Q: What is the target?

A: It is a DUF6924 domain-containing protein from Streptomyces, possibly just one domain of it.

Q: The target sequence is MSMRLPDAPYGLVIRTNRTDNDAWETVVGLIHAGIAELAELYPGQEPHPLLTFVDDPGFYELSPDQARVLIDEDQDWEQHGTVFLADFETMTAPGRTLLAVTGHSGDDDAGARWYFRLRPAAVGQVHLALSTKMSFAEFVEDVGDDGVYRY

The starting minibinder is SLTREEHREFRAFVIKIVMTFRRGSIEELERNPGEELRKKLEKEFLAFVKFIADNYDEVVELWKALRRQ

In silico complex, binder last:
């Protein structure tokens, strides 16, 4: 029960659903493609990392509430203050949206939403914005009627 | 304080700056591949992100000055 977030240098994308390894690899590829598109990389070139992809069975079935506890206990508020969960919806639904989860450090208001869904292609840029101290709440305010951030 | 539209525009500005820095790092690593350089560029990238975060208000003011007129 004394689980901790990995000691990694970049933002975290954590697989929390054990279903379908091919779906996980597809999601990782979609996230990389979104980052490469922003960097205008040539085909076949390895992008400089923005994210650490975590596929550890110890995190399978991790709930958003449990993830929030791990975020609050982590020392790297800039890179790990928000994490991105690849959960059941990520693995099984066509949109493959991930769940962004933030800790208590940014939004201590009890009523504030501390999670939202986003497309794989947006994960890199959203992480960069959050790591430069842009407000998590601003992203929450920009989600569509379906709860998905698409900007 | 910024309007919501201003926040979106500022966000795009910051992302562009960070990705331009990252592209420069990728190009340098392509010219001189190696684990030592990769680790150095990792530290430099994270330091750059932290610099922007530590100077958020100044970056906002820079953005405002650049978009004026």
């Amino acid at each position: 029960m004394s689980m901790r977030l990995p000691d990694a240098p970049y933002g975290l994308v954590i697989r929390t659903n054990r279903t379908d390894n091919d779906a996980w690899e597809t999601v990782v590829g979609l996230i990389h493609a979104g980052i490469a598109e922003l960097a205008e990389l040539y085909p076949g070139q390895e992008p400089h990392p923005l994210l650490t992809f975590v596929d550890d069975p110890g995190f399978y079935e991790l709930s958003p509430d449990q993830a929030r506890v791990l975020i609050d206990e982590d020392q790297d508020w800039e890179q790990h203050g928000t994490v991105f969960l690849a959960d059941f919806e990520t693995m099984t639904a066509p949109g493959r949206t991930l769940l962004a989860v933030t800790g208590h450090s940014g939004d201590d208001d009890a009523g504030a939403r501390w999670y939202f869904r986003l497309r794989p292609a947006a994960v890199g840029q959203v992480h960069l914005a959050l790591s430069t101290k842009m407000s998590f709440a601003e992203f929450v305010e920009d989600v569509g009627d379906d709860g998905v951030y698409r900007y | 304080s910024l309007t919501r539209e201003e926040h979106r525009e500022f966000r795009a500005f910051v992302i562009k700056i960070v990705m331009t820095f990252r592209r420069g790092s990728i190009e340098e690593l392509e010219r001189n591949p190696g684990e030592e350089l990769r680790k150095k560029l990792e530290k430099e990238f994270l330091a750059f992100v932290k610099f922007i975060a530590d100077n958020y208000d100044e970056v906002v003011e820079l953005w405002k000055a650049l978009r004026r007129q």

Where does it sit?

A: Two of its helices lie across a mixed surface. The target offers nonpolar residues such as Leu38, Leu128 and Met134, an acidic patch at Glu138, Glu141 and Asp142, and a loop running from Gln45 to Leu50. All structures here, and the effects of all mutations, come from computational prediction rather than measurement.

Q: Is the variant with Arg8Leu, Met19Phe and Lys50Glu a stronger binder than the starting design?

A: No, it is predicted to be weaker. Leu8 gives up arginine's salt bridge to target Asp142, and Glu50 replaces a salt bridge to target Glu78 with like charges close together. Phe19 trades target Leu128 for Gln45, and the binder shifts. Poorer charge pairing is a plausible cause.

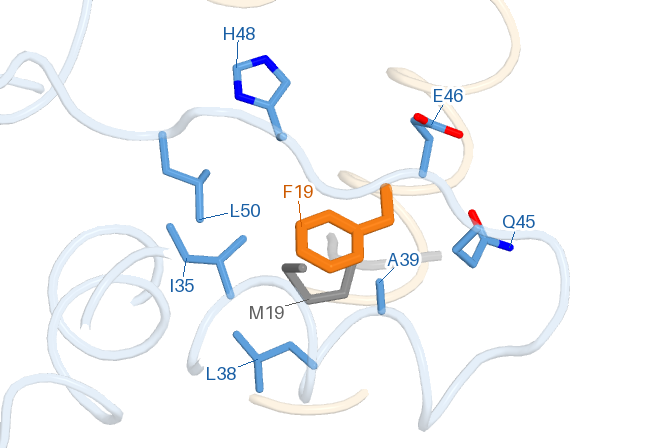
Met19Phe near target Leu38, Ala39 and Gln45, with the old side chain gray, the new one orange and target residues blue. Here and below, any dashes link polar atoms that lie close in one sampled model; some don't hold up in repeat predictions, and the text doesn't count them.

Q: With Met19Ile and Ala53Asp, does it bind more tightly or more loosely?

A: Far more loosely, by prediction, with no reliable placement on the target. In the starting design, Met19 rests against target Leu38, Ala39 and Leu128, and Ala53 against target Thr132. Branched isoleucine may fit less well than flexible methionine, or aspartate's charge may not suit a close contact.

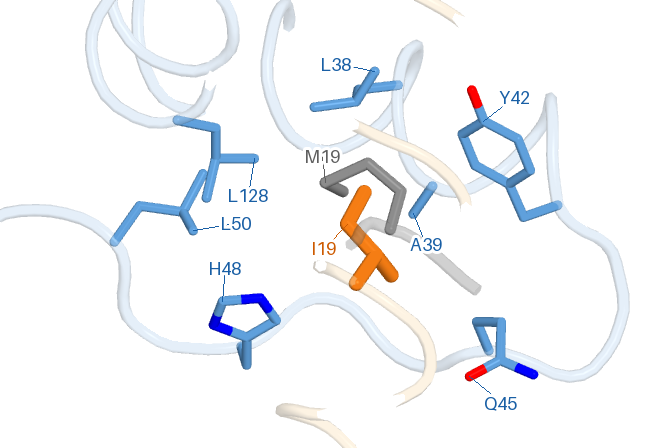
Met19Ile near target Leu38, Ala39 and Leu128.

Q: Do Arg4Lys and Arg11Gln sacrifice binding strength?

A: Yes, a great deal of predicted strength, and the binding position becomes uncertain. Both first-helix arginines form salt bridges with target Asp142, and Arg11 also lies along target Ala129, Met134 and Phe139. Lysine keeps the charge but offers fewer hydrogen bonds, while glutamine is shorter and neutral.

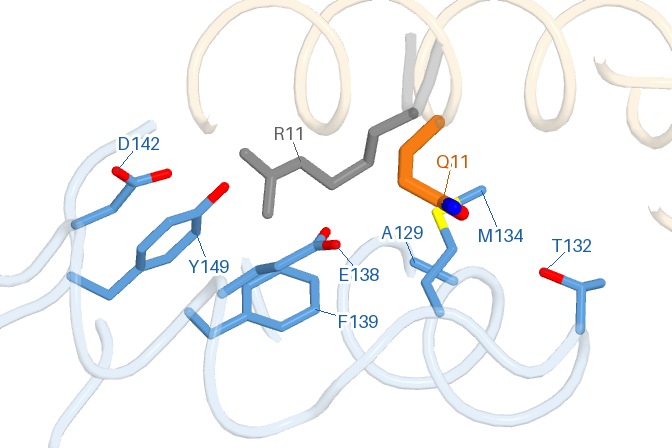
Arg11Gln, overlaid on the earlier pose, near target Met134, Phe139 and Asp142.

Q: Where does the variant with Met19Phe, Val49Ser and Ala53Lys stand?

A: Far behind the starting design in the prediction, without a dependable arrangement. Besides enlarging Met19, it alters the second helix where Val49 and Ala53 meet target Ser131 and Thr132. Serine removes nonpolar surface and lysine adds length and charge, either of which could spoil that fit.

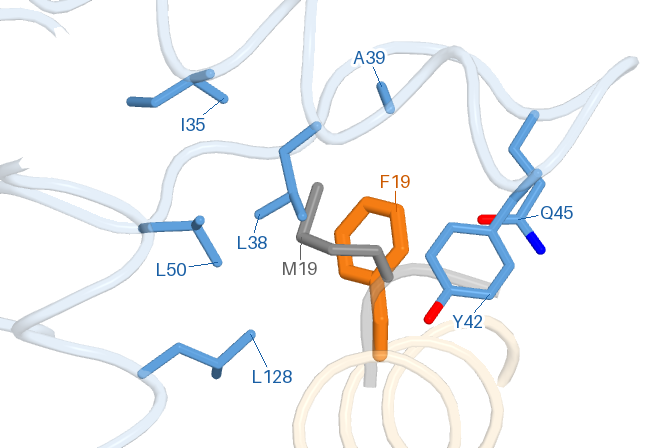
Met19Phe near target Leu38, Ala39 and Leu128.

Q: Would His7Leu and Glu42His hurt how the binder sticks?

A: Yes, they are predicted to hurt badly, leaving its placement unresolved. His7 hydrogen-bonds to target Glu138, which leucine's side chain cannot do. Glu42, on the second helix, sits against target Pro9 and Tyr10, where a ring may fit differently.

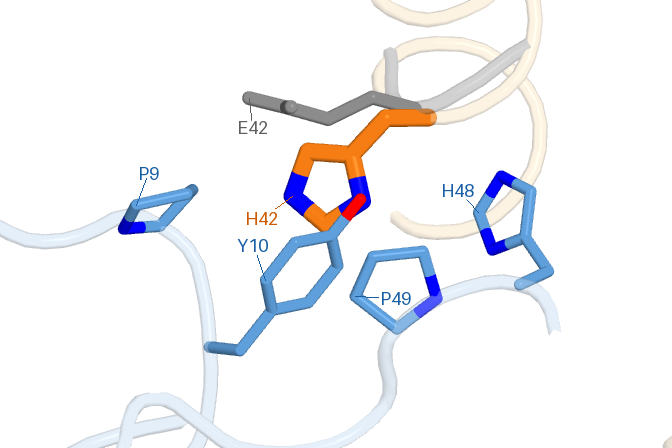
Glu42His, overlaid on the earlier pose, near target Pro9 and Tyr10.

Q: Is the variant with Arg4Trp and Leu41Trp a stronger binder?

A: No, it is computed to be much weaker, with no trustworthy pose. Tryptophan cannot replace Arg4's salt bridge to target Asp142, and its hydrogen bond to the backbone of target Glu141 may go too. Binder Leu41 only grazes target His48, so its contacts explain little.

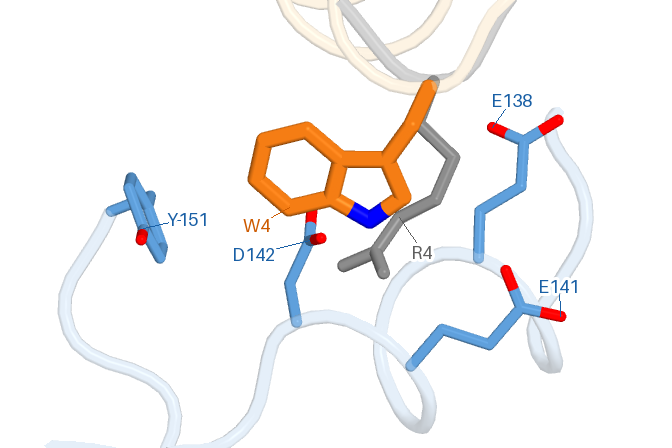
Arg4Trp, overlaid on the earlier pose, near target Glu141 and Asp142.

Q: Do Glu42Phe and Ala53Asp make binding tighter or looser?

A: Much looser, the prediction says, and the binder finds no clear position. Phenylalanine brings a bulky ring toward target Pro9 and Tyr10, while aspartate again puts a charge beside target Thr132. Ala53Asp recurs, which makes it a suspect, but it never appears alone.

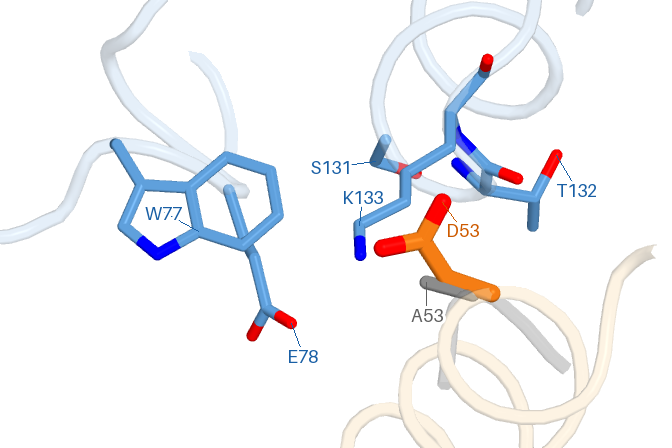
Ala53Asp, overlaid on the earlier pose, near target Ser131, Thr132 and Lys133.

Q: Do Arg22Tyr, Phe45Met and Ala53Glu sacrifice binding strength?

A: Yes, the predicted loss is large, and no credible complex emerges. Arg22 lies along target Pro47, His48 and Leu50, and Phe45 meets target Tyr10 and Leu50. The variant reshapes both contacts while adding a charge beside target Thr132, so no single mutation can be blamed.

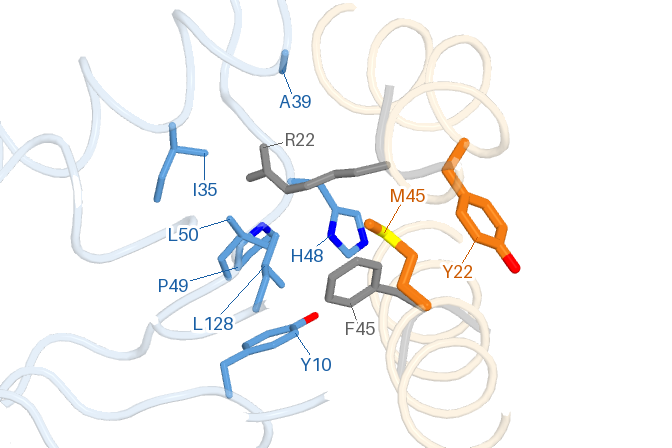
Arg22Tyr and Phe45Met, overlaid on the earlier pose, near target Tyr10, His48 and Leu50.

Q: Where does the variant with His7Arg and Ser25Gly stand?

A: Ahead in predicted binding, so it becomes the best design so far and both mutations carry forward. Arg7 loses histidine's hydrogen bond to target Glu138 but stays against it, and adds a salt bridge to target Glu141. Gly25 gives up only a faint contact with target His48. The added charge plausibly suits the acidic patch, though the two effects are not separated.

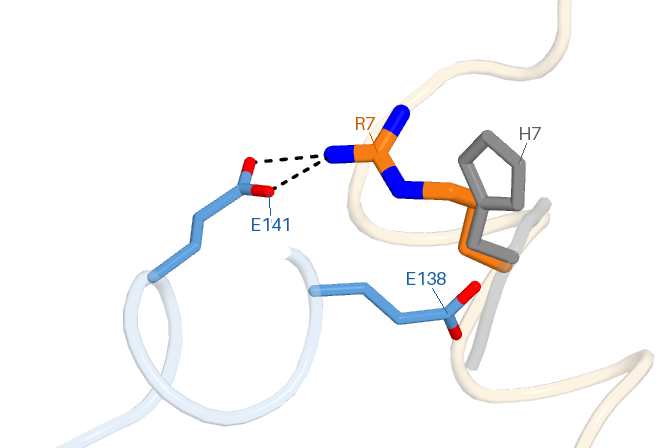
His7Arg near target Glu138 and Glu141.

Q: Would adding Glu42Gln and Ala53Met hurt?

A: Yes, they are expected to hurt severely, and the pose becomes unreliable. In the best design so far, Glu42 hydrogen-bonds to target Tyr10, and Ala53 nestles against target Thr132 and Lys133. Glutamine can still hydrogen-bond and methionine is uncharged, so size at position 53 may be the trouble.

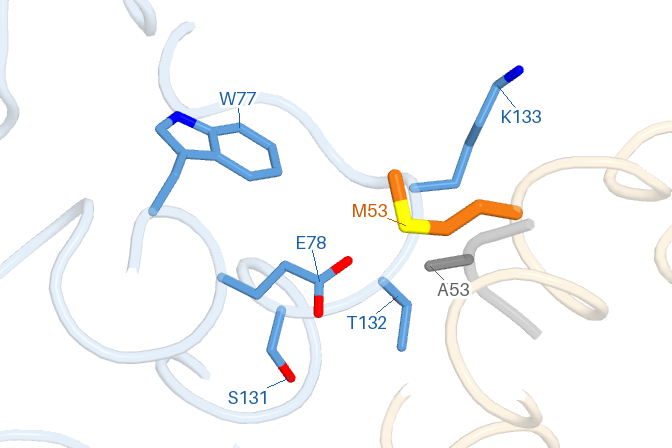
Ala53Met near target Thr132 and Lys133.

Q: Is the variant with Arg7Phe and Arg11Phe stronger than the best design so far?

A: No, far weaker by prediction, with its position in doubt. Arg7 pairs with target Glu141, while Arg11 pairs with target Glu138 and Asp142 and hydrogen-bonds to target Tyr149. Phenylalanines could cover nonpolar surface but would leave these acids without those partners.

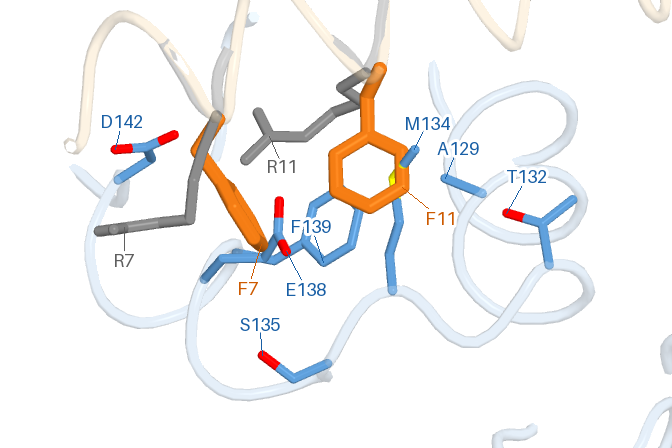
Arg7Phe and Arg11Phe, overlaid on the earlier pose, near target Met134, Glu138 and Asp142.

Q: With Arg11Phe and Leu46Ile, is binding tighter or looser?

A: Far looser in the model, again without a convincing placement. Leu46 touches target Tyr10 and Gln79, and isoleucine changes mainly its shape. Arg7 remains this time, which suggests that losing Arg11's salt bridges may be costly in itself.

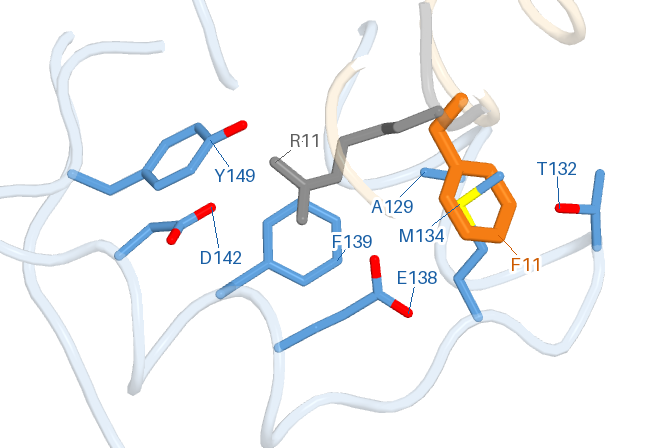
Arg11Phe, overlaid on the earlier pose, near target Glu138, Asp142 and Tyr149.

Q: Do Arg4Thr, Arg38Pro and Leu46Met sacrifice binding strength?

A: Yes, predicted strength falls sharply, and the complex is poorly defined. Threonine cannot make Arg4's salt bridges to target Glu141 and Asp142. Arg38 has no consistent target contact here, but proline could distort the second helix. Met46 alters the side chain facing target Tyr10 and Gln79.

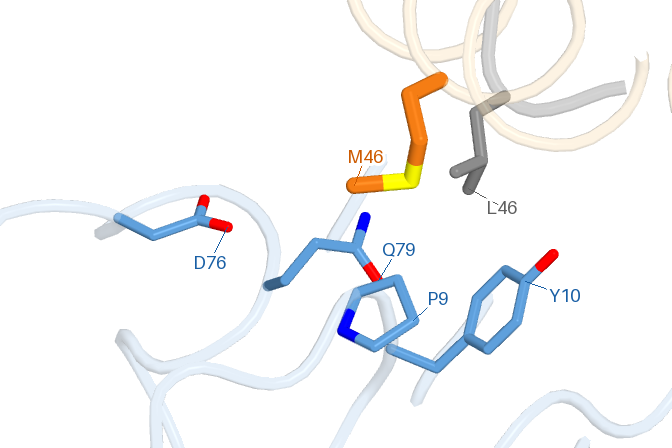
Leu46Met near target Pro9, Tyr10 and Gln79.

Q: Where does the variant with Arg22Tyr and Tyr56His stand?

A: Far ahead in the prediction, and both mutations pass into the new best design so far. Tyr22 keeps arginine's contacts with target His48 and Leu50, trades Pro49 for Ala39 and Pro47, and hydrogen-bonds to the His48 backbone. His56 keeps target Lys133 but loses Met134. The ring's fit against the loop is the likelier benefit, so the earlier setback with Arg22Tyr may reflect its companion mutations.

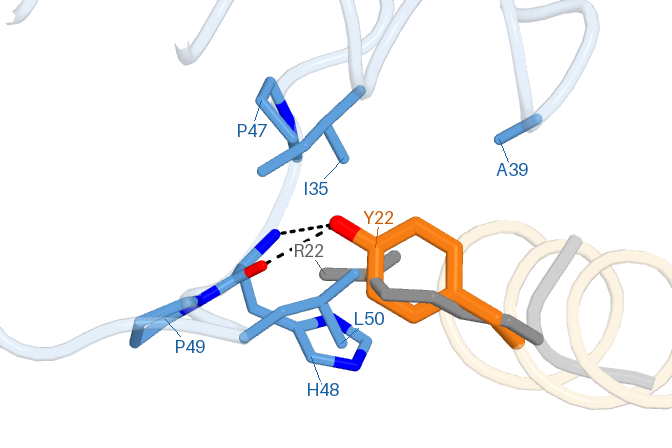
Arg22Tyr near target Ala39, Pro47, His48 and Leu50.

Q: Would Tyr22Leu and Glu42Trp hurt?

A: Yes, the predicted harm is large. Leu22 touches only target Pro49, losing tyrosine's broad contact and its backbone hydrogen bond. Trp42 lies against target Tyr10 and Pro49 but lacks glutamate's hydrogen bond to Tyr10. Nonpolar bulk seems a poor substitute at one or both positions.

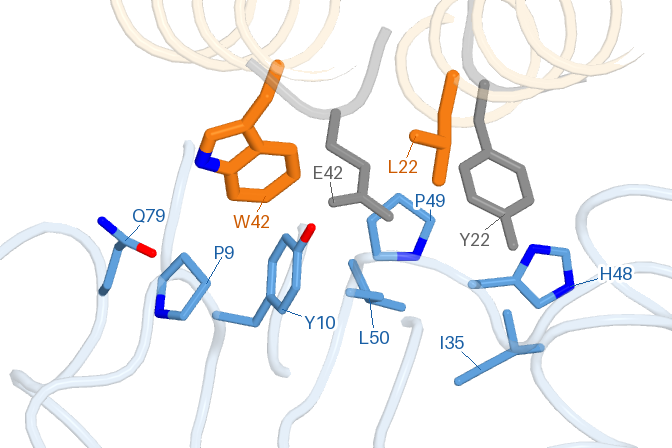
Tyr22Leu and Glu42Trp near target Tyr10, His48 and Pro49.

Q: Is the variant with Tyr22Arg and His56Trp a stronger binder?

A: No, it is modelled as much weaker. Arg22 retains the hydrogen bond to the backbone of target His48 but loses target Ala39 and Pro47. Trp56 spreads from target Lys133 onto Thr132 and Met134. This hints that the ring at 22 matters beyond its hydrogen bond, although tryptophan could share the blame.

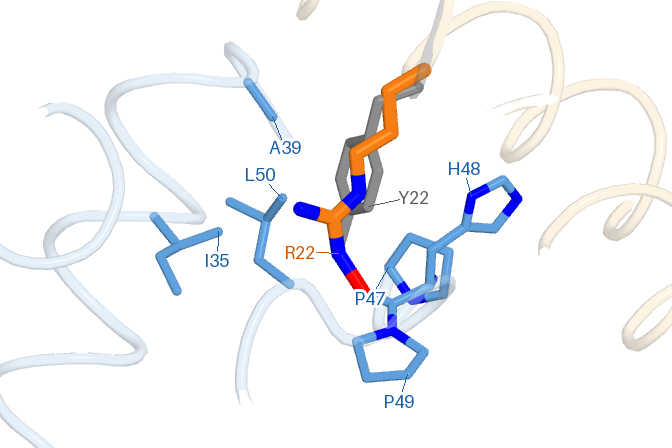
Tyr22Arg near target Ala39, Pro47 and His48.

Q: With Ile26Tyr, Glu30Leu and His56Tyr, is binding tighter or looser?

A: Tighter, by prediction, and all three are kept. Tyr26 retains isoleucine's contact with target Leu41, trades His48 for Pro47 and Gln45, and hydrogen-bonds to Gln45. Leu30 loses glutamate's contact with that residue, while the restored Tyr56 meets target Met134 instead of Lys133. Binder Leu29 also reaches target Pro47. Better coverage of the loop may explain the gain, but no mutation is isolated.

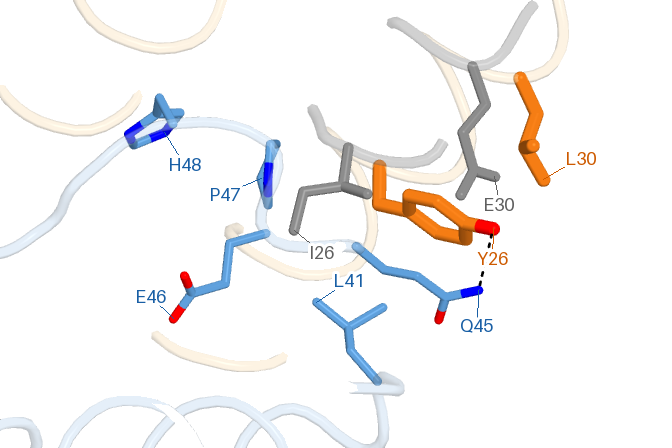
Ile26Tyr and Glu30Leu near target Leu41, Gln45 and Pro47.

Q: Which design is best overall?

A: That last variant, which carries His7Arg, Arg22Tyr, Ser25Gly, Ile26Tyr and Glu30Leu. It is predicted to bind far better than the start, with a confidently modelled interface.

Its sequence is SLTREERREFRAFVIKIVMTFYRGGYEELLRNPGEELRKKLEKEFLAFVKFIADNYDEVVELWKALRRQ

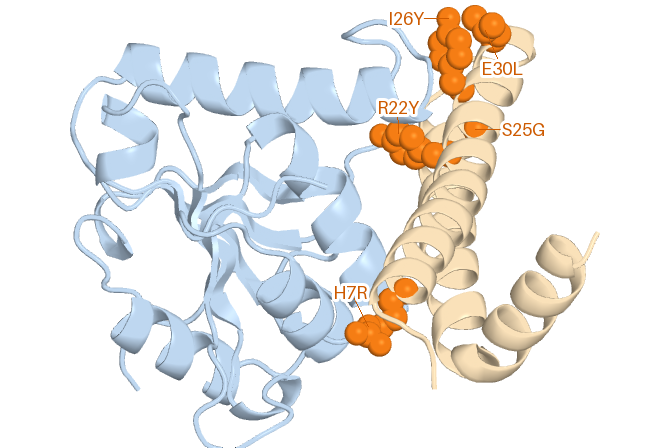
The final complex, with the target pale blue, the binder pale orange and side chains that differ from the start as orange spheres.

Q: What does this target want from a binder?

A: The predictions favor arginines at binder positions 4, 7, 8 and 11, facing target Glu138, Glu141 and Asp142. Further along that helix, nonpolar Phe10, Val14, Ile15, Val18 and Met19 cover target Met134, Leu128 and Leu38. At binder positions 22 and 26, the predictions favor tyrosines, whose rings lie against the target's Gln45 to Leu50 loop and hydrogen-bond to it.

On the second helix, they favor keeping Glu42 beside target Tyr10, Phe45 against target Leu50, Lys50 opposite target Glu78, and compact Val49 and Ala53 against target Ser131 and Thr132.

They argue against removing the arginines from the acidic patch, placing an acid opposite target Glu78, replacing Tyr22, or putting anything larger or charged at position 53. Since every variant combines mutations, each of these preferences is an inference.